Biochemist: The target is bacterial ureidoglycolate hydrolase: MRTIKAQKLTAEAFSKYGAFYNLVEPAGNALGSFFNDKVALPVSGNVPVTFSSLVTEKADKMIVNSAEYHNYTGEGILPLDGDVVIHVAPPTKDPVPELTEAFVVPKGTVVKLNTGVWHLGPMPVEEDVVHVLIVLPERVYANDCYVVDYPEEDWIEIEL

The starting nanobody is: EVQLAESGGGLVEPGGSLRLSCAASGRLFRLLAYGWGRQAPGKQRELVATILADGTTTYVDSVKGRFTISRDNAKNTVYLQMNSLKPEDTAVYYCNAFNQYRPPLQLLSWGQGTQVTVSS

A model of the two together, with the target as the first chain:
């Protein structure tokens, strides 16, 4: 099984997949106490954007066995009570597991995934259970979620 | 972490039945999905049955109608009832646990396996 290491979120490493921002220790331009417009979620159409809770349990080994993408929206991801790992790959028509990268998303940092980016997670780093805010248009799971399950020969283990 | 312990395997005649059990540990038993995979000698592992947190089940065609996956949330246990067993069902059977995303299942762990042998 191929292995990859989880990376720190940096603009250099992550910019081709999306953006991120530490909401708890904000920096940069602001309107007083309002640190405005740091991460933007692109959404096509006129559908409600929803705020959902994902409850995720720590894996014994972090295995990339599947990935998904969305055609008409980015995705917002905010770990609420522990650090997590996400995995991402470029928005190719067919998935290319060899291009998979993994990133640690700290508690309190919001991530936006660009439209079309192959992804899955979040997976807890240390805590047995982490609660994650997921921001997506209403019912994306029914009408804009495209999933591939990888054959075991293409599985990847993520190491911290 | 989720730890899984399978039991209930053994030797059985064609047409017979076995019930596999999987004791699961972890804080989120009721929110997780589970499955049974099997690996026959010289073959790749295949997931043959799944059960979601809400009780929804899926099966591969080769076992549909003969195998039934179930879960007991009070006992943190997953079962595979195997009826009308055939020699081609001979394999090591593994219990699997998944985080249930929407809709993908992200693999968490699998057990050490239990041998099922169907022969006359």
């Amino acid at each position: 099984m191929r292995t990859i290491k989880a990376q720190k979120l940096t603009a250099e490493a992550f910019s081709k997949y999306g953006a991120f921002y530490n909401l708890v220790e904000p920096a940069g331009n602001a309107l007083g106490s309002f640190f405005n417009d740091k991460v933007a979620l692109p959404v096509s159409g006129n559908v409600p954007v929803t705020f959902s809770s994902l409850v995720t349990e720590k894996a014994d080994k972090m295995i990339v066995n599947s990935a998904e993408y969305h055609n008409y929206t980015g995705e917002g991801i905010l770990p609420l009570d522990g650090d997590v790992v996400i995995h991402v790959a470029p928005p190719t028509k067919d998935p290319v597991p060899e291009l998979t990268e993994a990133f640690v998303v700290p508690k309190g940092t919001v991530v936006k995934l660009n439209t079309g980016v192959w992804h899955l997670g979040p997976m807890p780093v240390e805590e047995d259970v982490v609660h994650v805010l997921i921001v997506l248009p209403e019912r994306v799971y029914a009408n804009d979620c495209y999933v591939v399950d990888y054959p075991e020969e293409d599985w990847i283990e993520i190491e911290l | 972490e989720v730890q899984l312990a399978e039991s209930g395997g053994g030797l059985v005649e064609p047409g017979g039945s076995l019930r596999l059990s999987c004791a699961a540990s972890g804080r989120l038993f009721r929110l997780l999905a589970y499955g049974w995979g099997r690996q026959a000698p010289g073959k790749q592992r295949e997931l043959v049955a799944t059960i979601l947190a809400d009780g929804t089940t899926t099966y591969v065609d080769s076992v549909k109608g003969r195998f039934t996956i179930s879960r007991d949330n009070a006992k943190n246990t997953v079962y595979l009832q195997m009826n009308s067993l055939k020699p081609e069902d001979t394999a090591v059977y593994y219990c699997n646990a998944f985080n249930q995303y929407r809709p993908p299942l992200q693999l968490l762990s699998w057990g050490q396996g239990t041998q099922v042998t169907v022969s006359s």

Structural biologist: All structures and binding effects here are inferred by computation, not measured.

Biochemist: Numbering sequentially along each chain, what does the nanobody substitution S109K do?

Structural biologist: S109, in CDR3, rests against target D60. The variant is predicted to bind better and becomes the running best. Lysine has no steady partner, so the contacts don't explain the gain, though loose attraction to D60 may help.

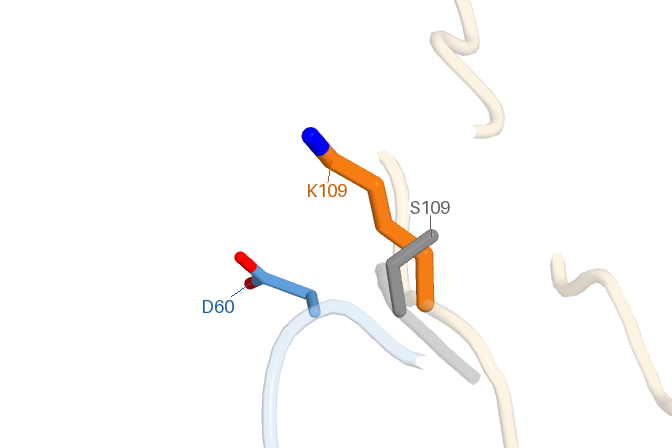
S109K beside target D60, with the old side chain gray, the new one orange and target residues blue. These views use one predicted model apiece and draw its polar contacts as dashes; the text counts only contacts that most of the models share.

Biochemist: Keeping K109, what about R102K/P104T/L108F in CDR3?

Structural biologist: R102 forms salt bridges with target E68 and E75, P104 touches target E68, L120 and V147, and L108 meets target E57, A59 and D60's backbone. Predicted binding is far worse. No reliable pose emerges, so the cause is unclear.

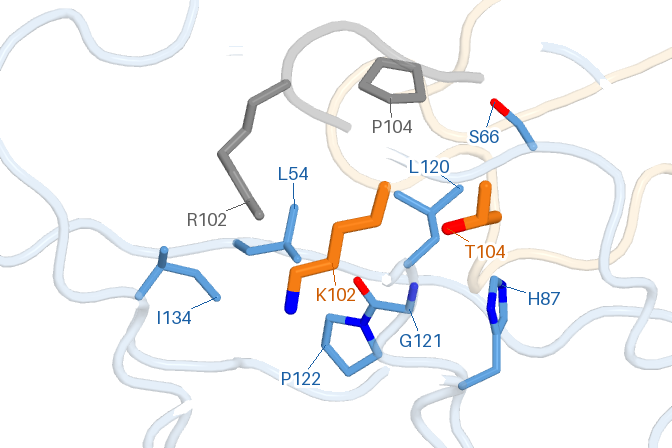
P104T and R102K laid onto the earlier pose, near target L54, S66 and L120.

Biochemist: And P104L/Q106G/L107M, in the same loop?

Structural biologist: Besides P104's contacts, this involves Q106, against target M123, and L107, which touches target W155 and hydrogen-bonds through its backbone to target N65. This variant is also predicted to bind far worse and cannot be placed confidently. Trading away proline while adding glycine might loosen the loop.

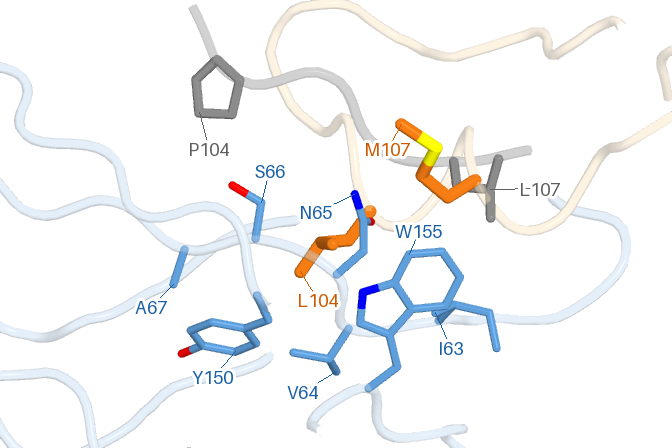
P104L and L107M laid onto the earlier pose, near target N65, S66 and W155.

Biochemist: How does L28E/L31F/Y101W fare?

Structural biologist: In CDR1, L28 touches target V55, E57 and V129, and L31 shares V55. In CDR3, Y101 lies against target L54, L120 and G121, hydrogen-bonding to T56 and P122's backbone. The prediction is far worse binding. Tryptophan keeps the packing but loses those bonds, and E28 brings negative charge near target E57. Either could be costly.

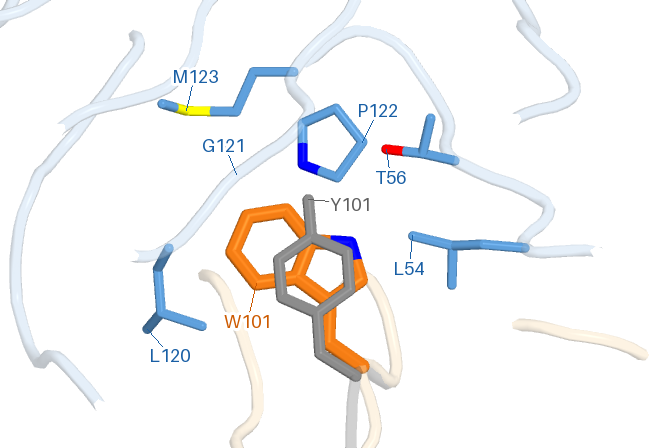
Y101W among target L54, T56, L120 and P122.

Biochemist: What about L28F/L31S/Q106S?

Structural biologist: Both leucines cover target V55, while Q106 meets target M123. The variant is predicted to bind far worse, with no dependable pose. Enlarging one leucine and shrinking the other may spoil their fit along the target strand.

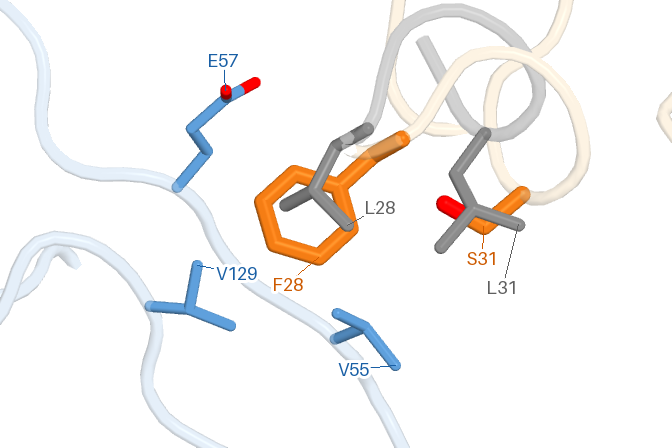
L28F and L31S near target V55, E57 and V129.

Biochemist: What happens with Y34F/P104S?

Structural biologist: Y34, in CDR1, has no steady contact, and P104 sits against target E68, L120 and V147. This pair is predicted to bind better and is carried forward. Serine keeps L120 and hydrogen-bonds to E68, while F34 stays unengaged. A hydroxyl plausibly suits that carboxylate, although neither substitution is tested alone.

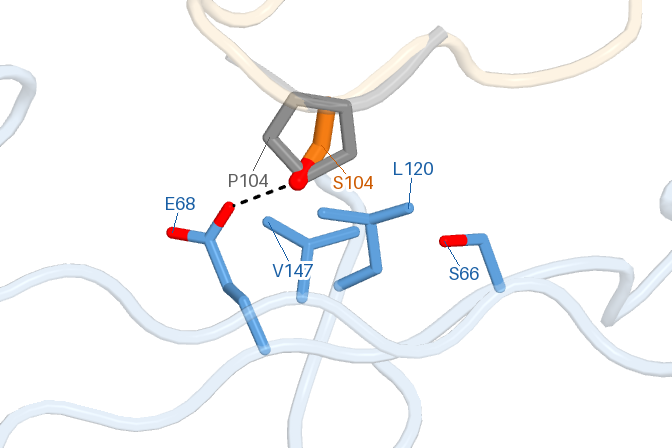
P104S with target E68, L120 and V147.

Biochemist: From there, R102Y/Q106M/L107Q?

Structural biologist: R102 now leans on target Y141, Q106 on target M123, and L107 on target W155, with its backbone bonded to N65. Binding is predicted to be far worse. The placement is too uncertain for contacts to explain why.

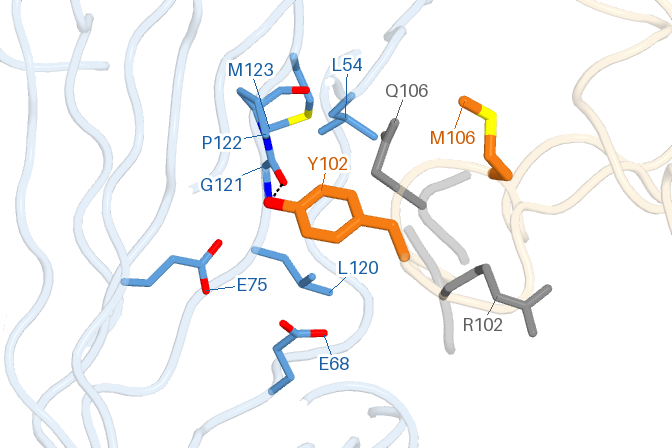
R102Y and Q106M near target E68, E75 and M123.

Biochemist: And F34Y/R102G/L107H?

Structural biologist: F34 has no steady partner, and R102 and L107 start from those same contacts. Predicted to bind better, this becomes the running best. Histidine retains target W155 and the backbone bond, adding packing against target I63 and N65. Neither G102 nor the restored Y34 makes steady contact. The polar ring may fit this partly polar patch, though glycine could also ease the loop's turn.

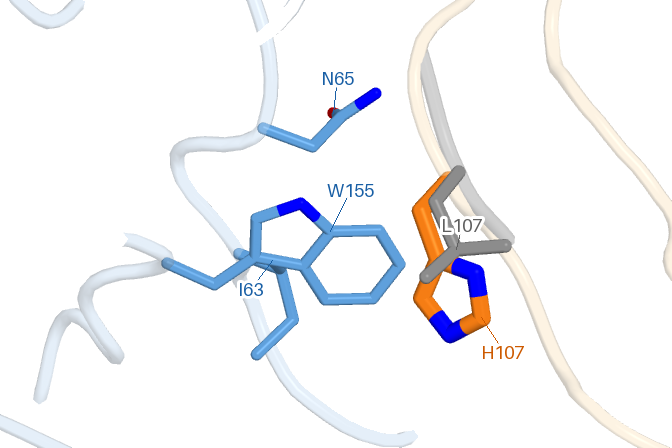
L107H with target I63, N65 and W155.

Biochemist: What does Q106S/H107M/L108Y do to that design?

Structural biologist: Q106 now touches target L120 and M123, H107 occupies the patch just described, and L108 lies against target E57 and A59. The model predicts far worse binding and gives no trustworthy pose. Reshaping adjacent contact residues together may disrupt this stretch of CDR3.

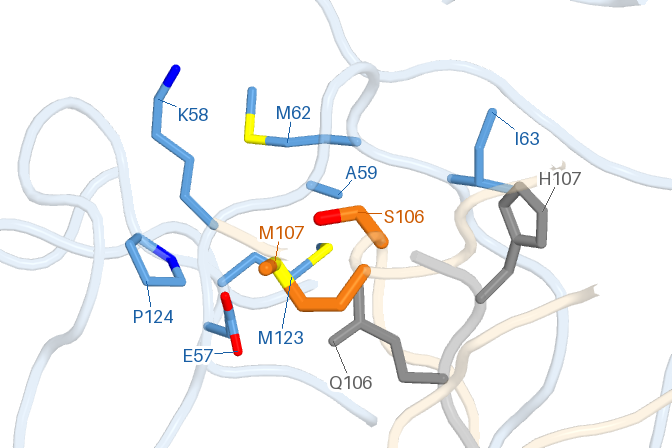
Q106S and H107M laid onto the earlier pose, near target A59, I63 and M123.

Biochemist: How about L28K/L105Q/L108E?

Structural biologist: L28 and L108 both touch target E57, and L105's backbone bonds to target N65. The variant is predicted to bind far worse, and its position is unresolved. Polar replacements may sacrifice leucine packing, and E108 could repel target E57.

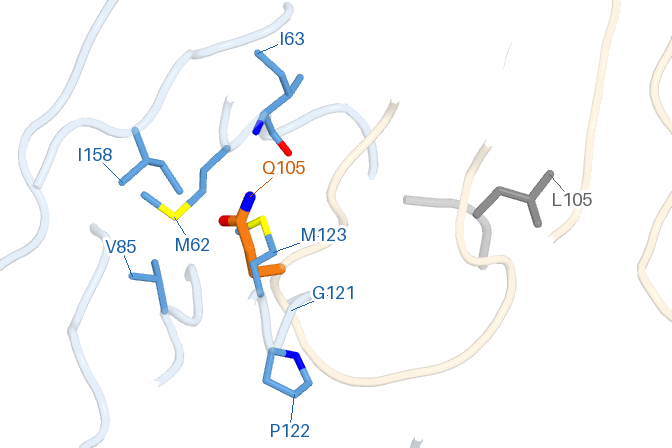
L105Q laid onto the earlier pose, near target I63, P122 and M123.

Biochemist: And L32N/A53S/Y101K?

Structural biologist: L32, in CDR1, grazes target E57, and A53, in CDR2, has no steady contact. Y101 still packs around target L54 and L120, bonding to T56 and P122. This variant is predicted to bind better and is kept. Lysine gives up tyrosine's hydrogen bonds but retains L54 and forms a salt bridge with target E75. N32 hydrogen-bonds to target E57, while S53 remains unengaged. Pairing with these acids probably helps, but the contributions cannot be separated.

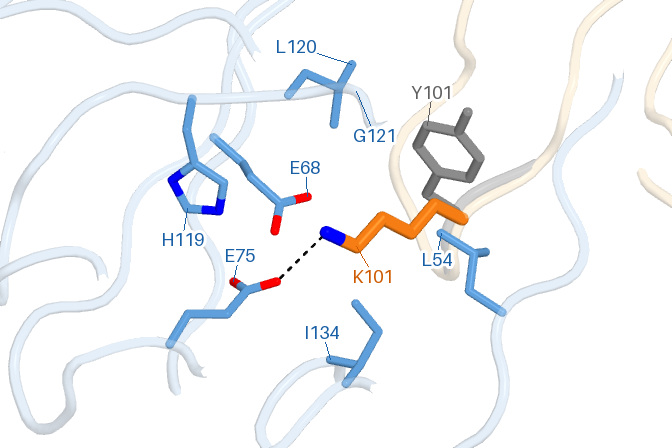
Y101K among target L54, E68, E75 and L120.

Biochemist: With those retained, what about F98V/L105V in CDR3?

Structural biologist: F98 just brushes target N65, to which L105's backbone bonds. Predicted binding is worse. V98 loses contact, and V105's backbone bonds to target S66 instead, suggesting that branching close to the backbone shifts the loop.

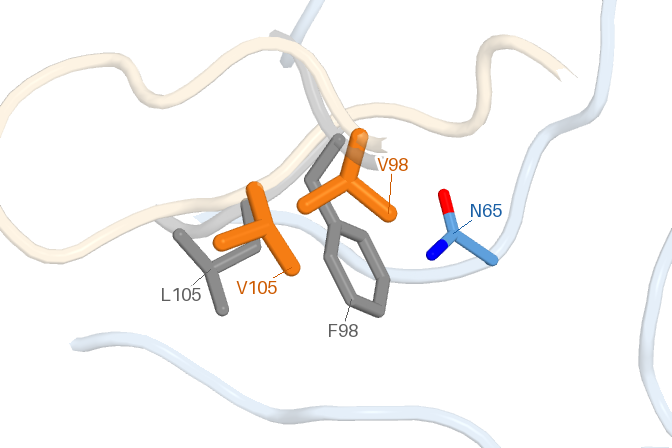
L105V and F98V near target N65.

Biochemist: What comes of L28M/P103Y?

Structural biologist: L28 touches target V55, E57 and V129, while P103, in CDR3, touches target Y141, C145 and V147. The variant is predicted to bind about equally well, so the running best stands. Methionine preserves leucine's contacts, apparently a fair hydrophobic substitute. Tyrosine keeps only Y141, perhaps offset by a new salt bridge from binder K101 to target E68.

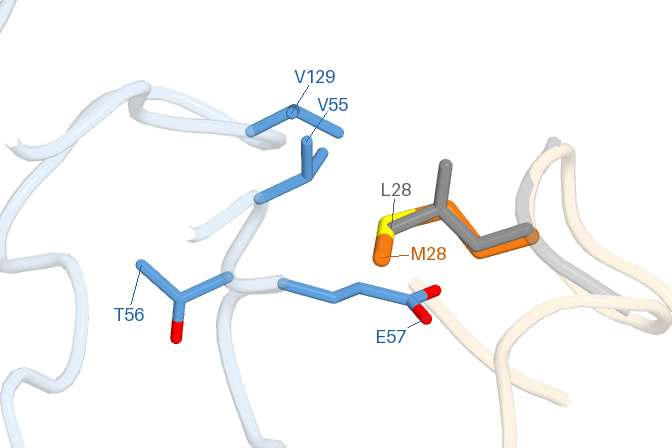
L28M with target V55, E57 and V129.

Biochemist: And L31M/S104M/K109H?

Structural biologist: L31 touches target V55, S104 bonds to target E68 beside L120, and K109 skims target D60. This combination is predicted to bind far worse, although M31 keeps V55, M104 packs more widely and H109 hydrogen-bonds to D60. Methionine at 104 loses the E68 bond and may crowd the loop, but its role isn't isolated.

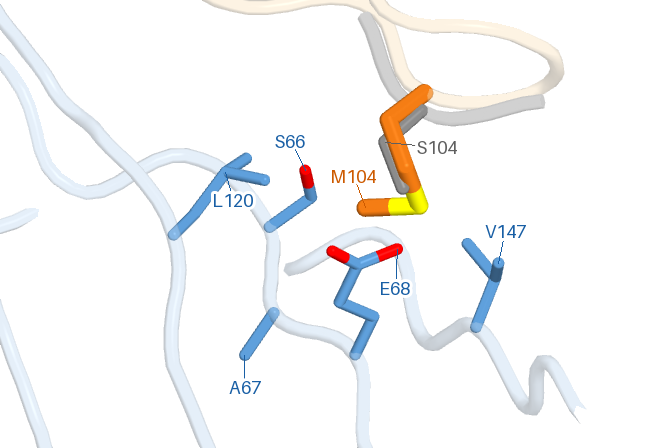
S104M among target S66, E68, L120 and V147.

Biochemist: How does L105F/L108F/K109L compare?

Structural biologist: L105's backbone bonds to target N65, L108 meets target E57 and A59, and K109 hardly reaches target D60. Far worse binding is predicted. F105 keeps its bond and L109 rests on D60, but F108 loses E57. Binder Q106 also loses its bonds to target I63 and N65, so the bulky rings may displace their neighbor.

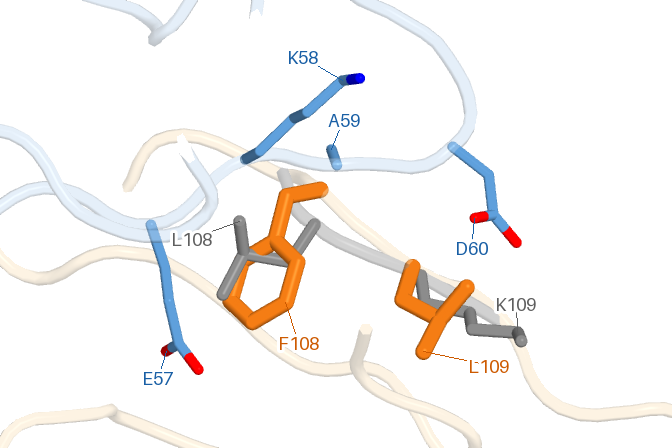
L108F and K109L near target E57, A59 and D60.

Biochemist: What about N32D/P103D/L105R?

Structural biologist: N32 bonds to target E57, P103 covers target Y141, C145 and V147, and L105's backbone holds target N65. The variant is predicted to bind worse. R105 adds a salt bridge to target D149, but D32 faces E57's like charge, D103 only grazes V147, and binder Q106 again loses those bonds. Repulsion and lost contacts probably outweigh the bridge.

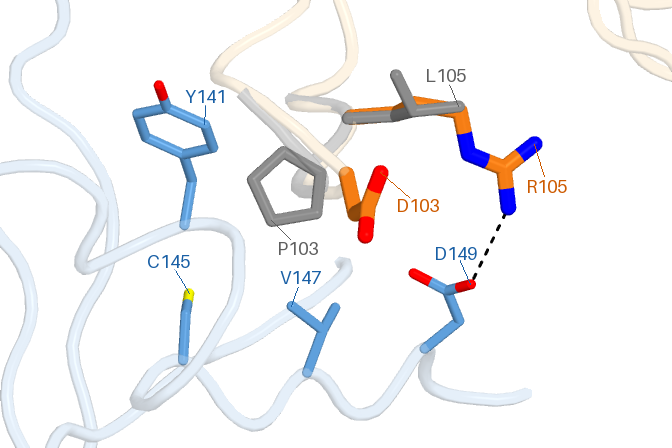
L105R and P103D near target Y141, V147 and D149.

Biochemist: Which design is best overall?

Structural biologist: The one carrying L32N/A53S/Y101K/R102G/P104S/L107H/S109K. It has a confidently modelled interface and is predicted to bind far better than the start: EVQLAESGGGLVEPGGSLRLSCAASGRLFRLNAYGWGRQAPGKQRELVATILSDGTTTYVDSVKGRFTISRDNAKNTVYLQMNSLKPEDTAVYYCNAFNQKGPSLQHLKWGQGTQVTVSS

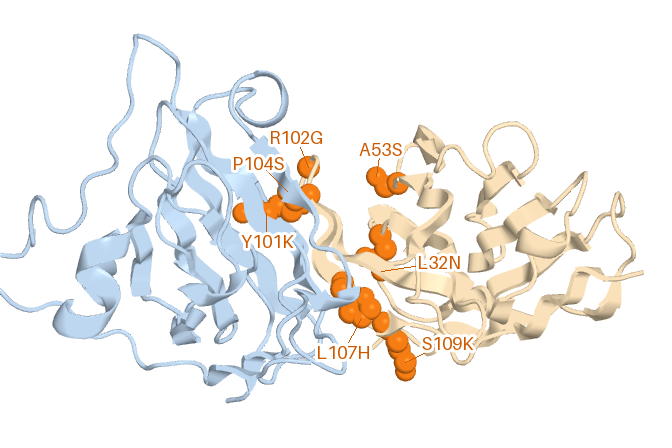
The final complex, with the target pale blue, the binder pale orange and side chains differing from the start as orange spheres.

Biochemist: So what does this target want from a binder?

Structural biologist: The predictions favor moderately sized hydrophobic contacts alongside polar partners for the target's acids, though most evidence comes from combined substitutions.

CDR3 carries most of the interface. Favored are asparagine at 99 for target T56, lysine at 101 for target E75, proline at 103 against target Y141 and V147, and a small hydrogen-bond donor at 104 for target E68. L105's backbone, Q106 and H107 gather around target N65, while L108 covers target E57 and A59.

In CDR1, the predictions favor aliphatic residues at 28 and 31 over target V55, and a neutral donor at 32 for target E57. Framework Q44, R45 and W110 add contacts with target E153, E152 and W155, respectively.

They disfavor combinations that put acids near target E57, bulk at 104 or aromatic rings at 108, or that replace Q106 or break its hydrogen bonds.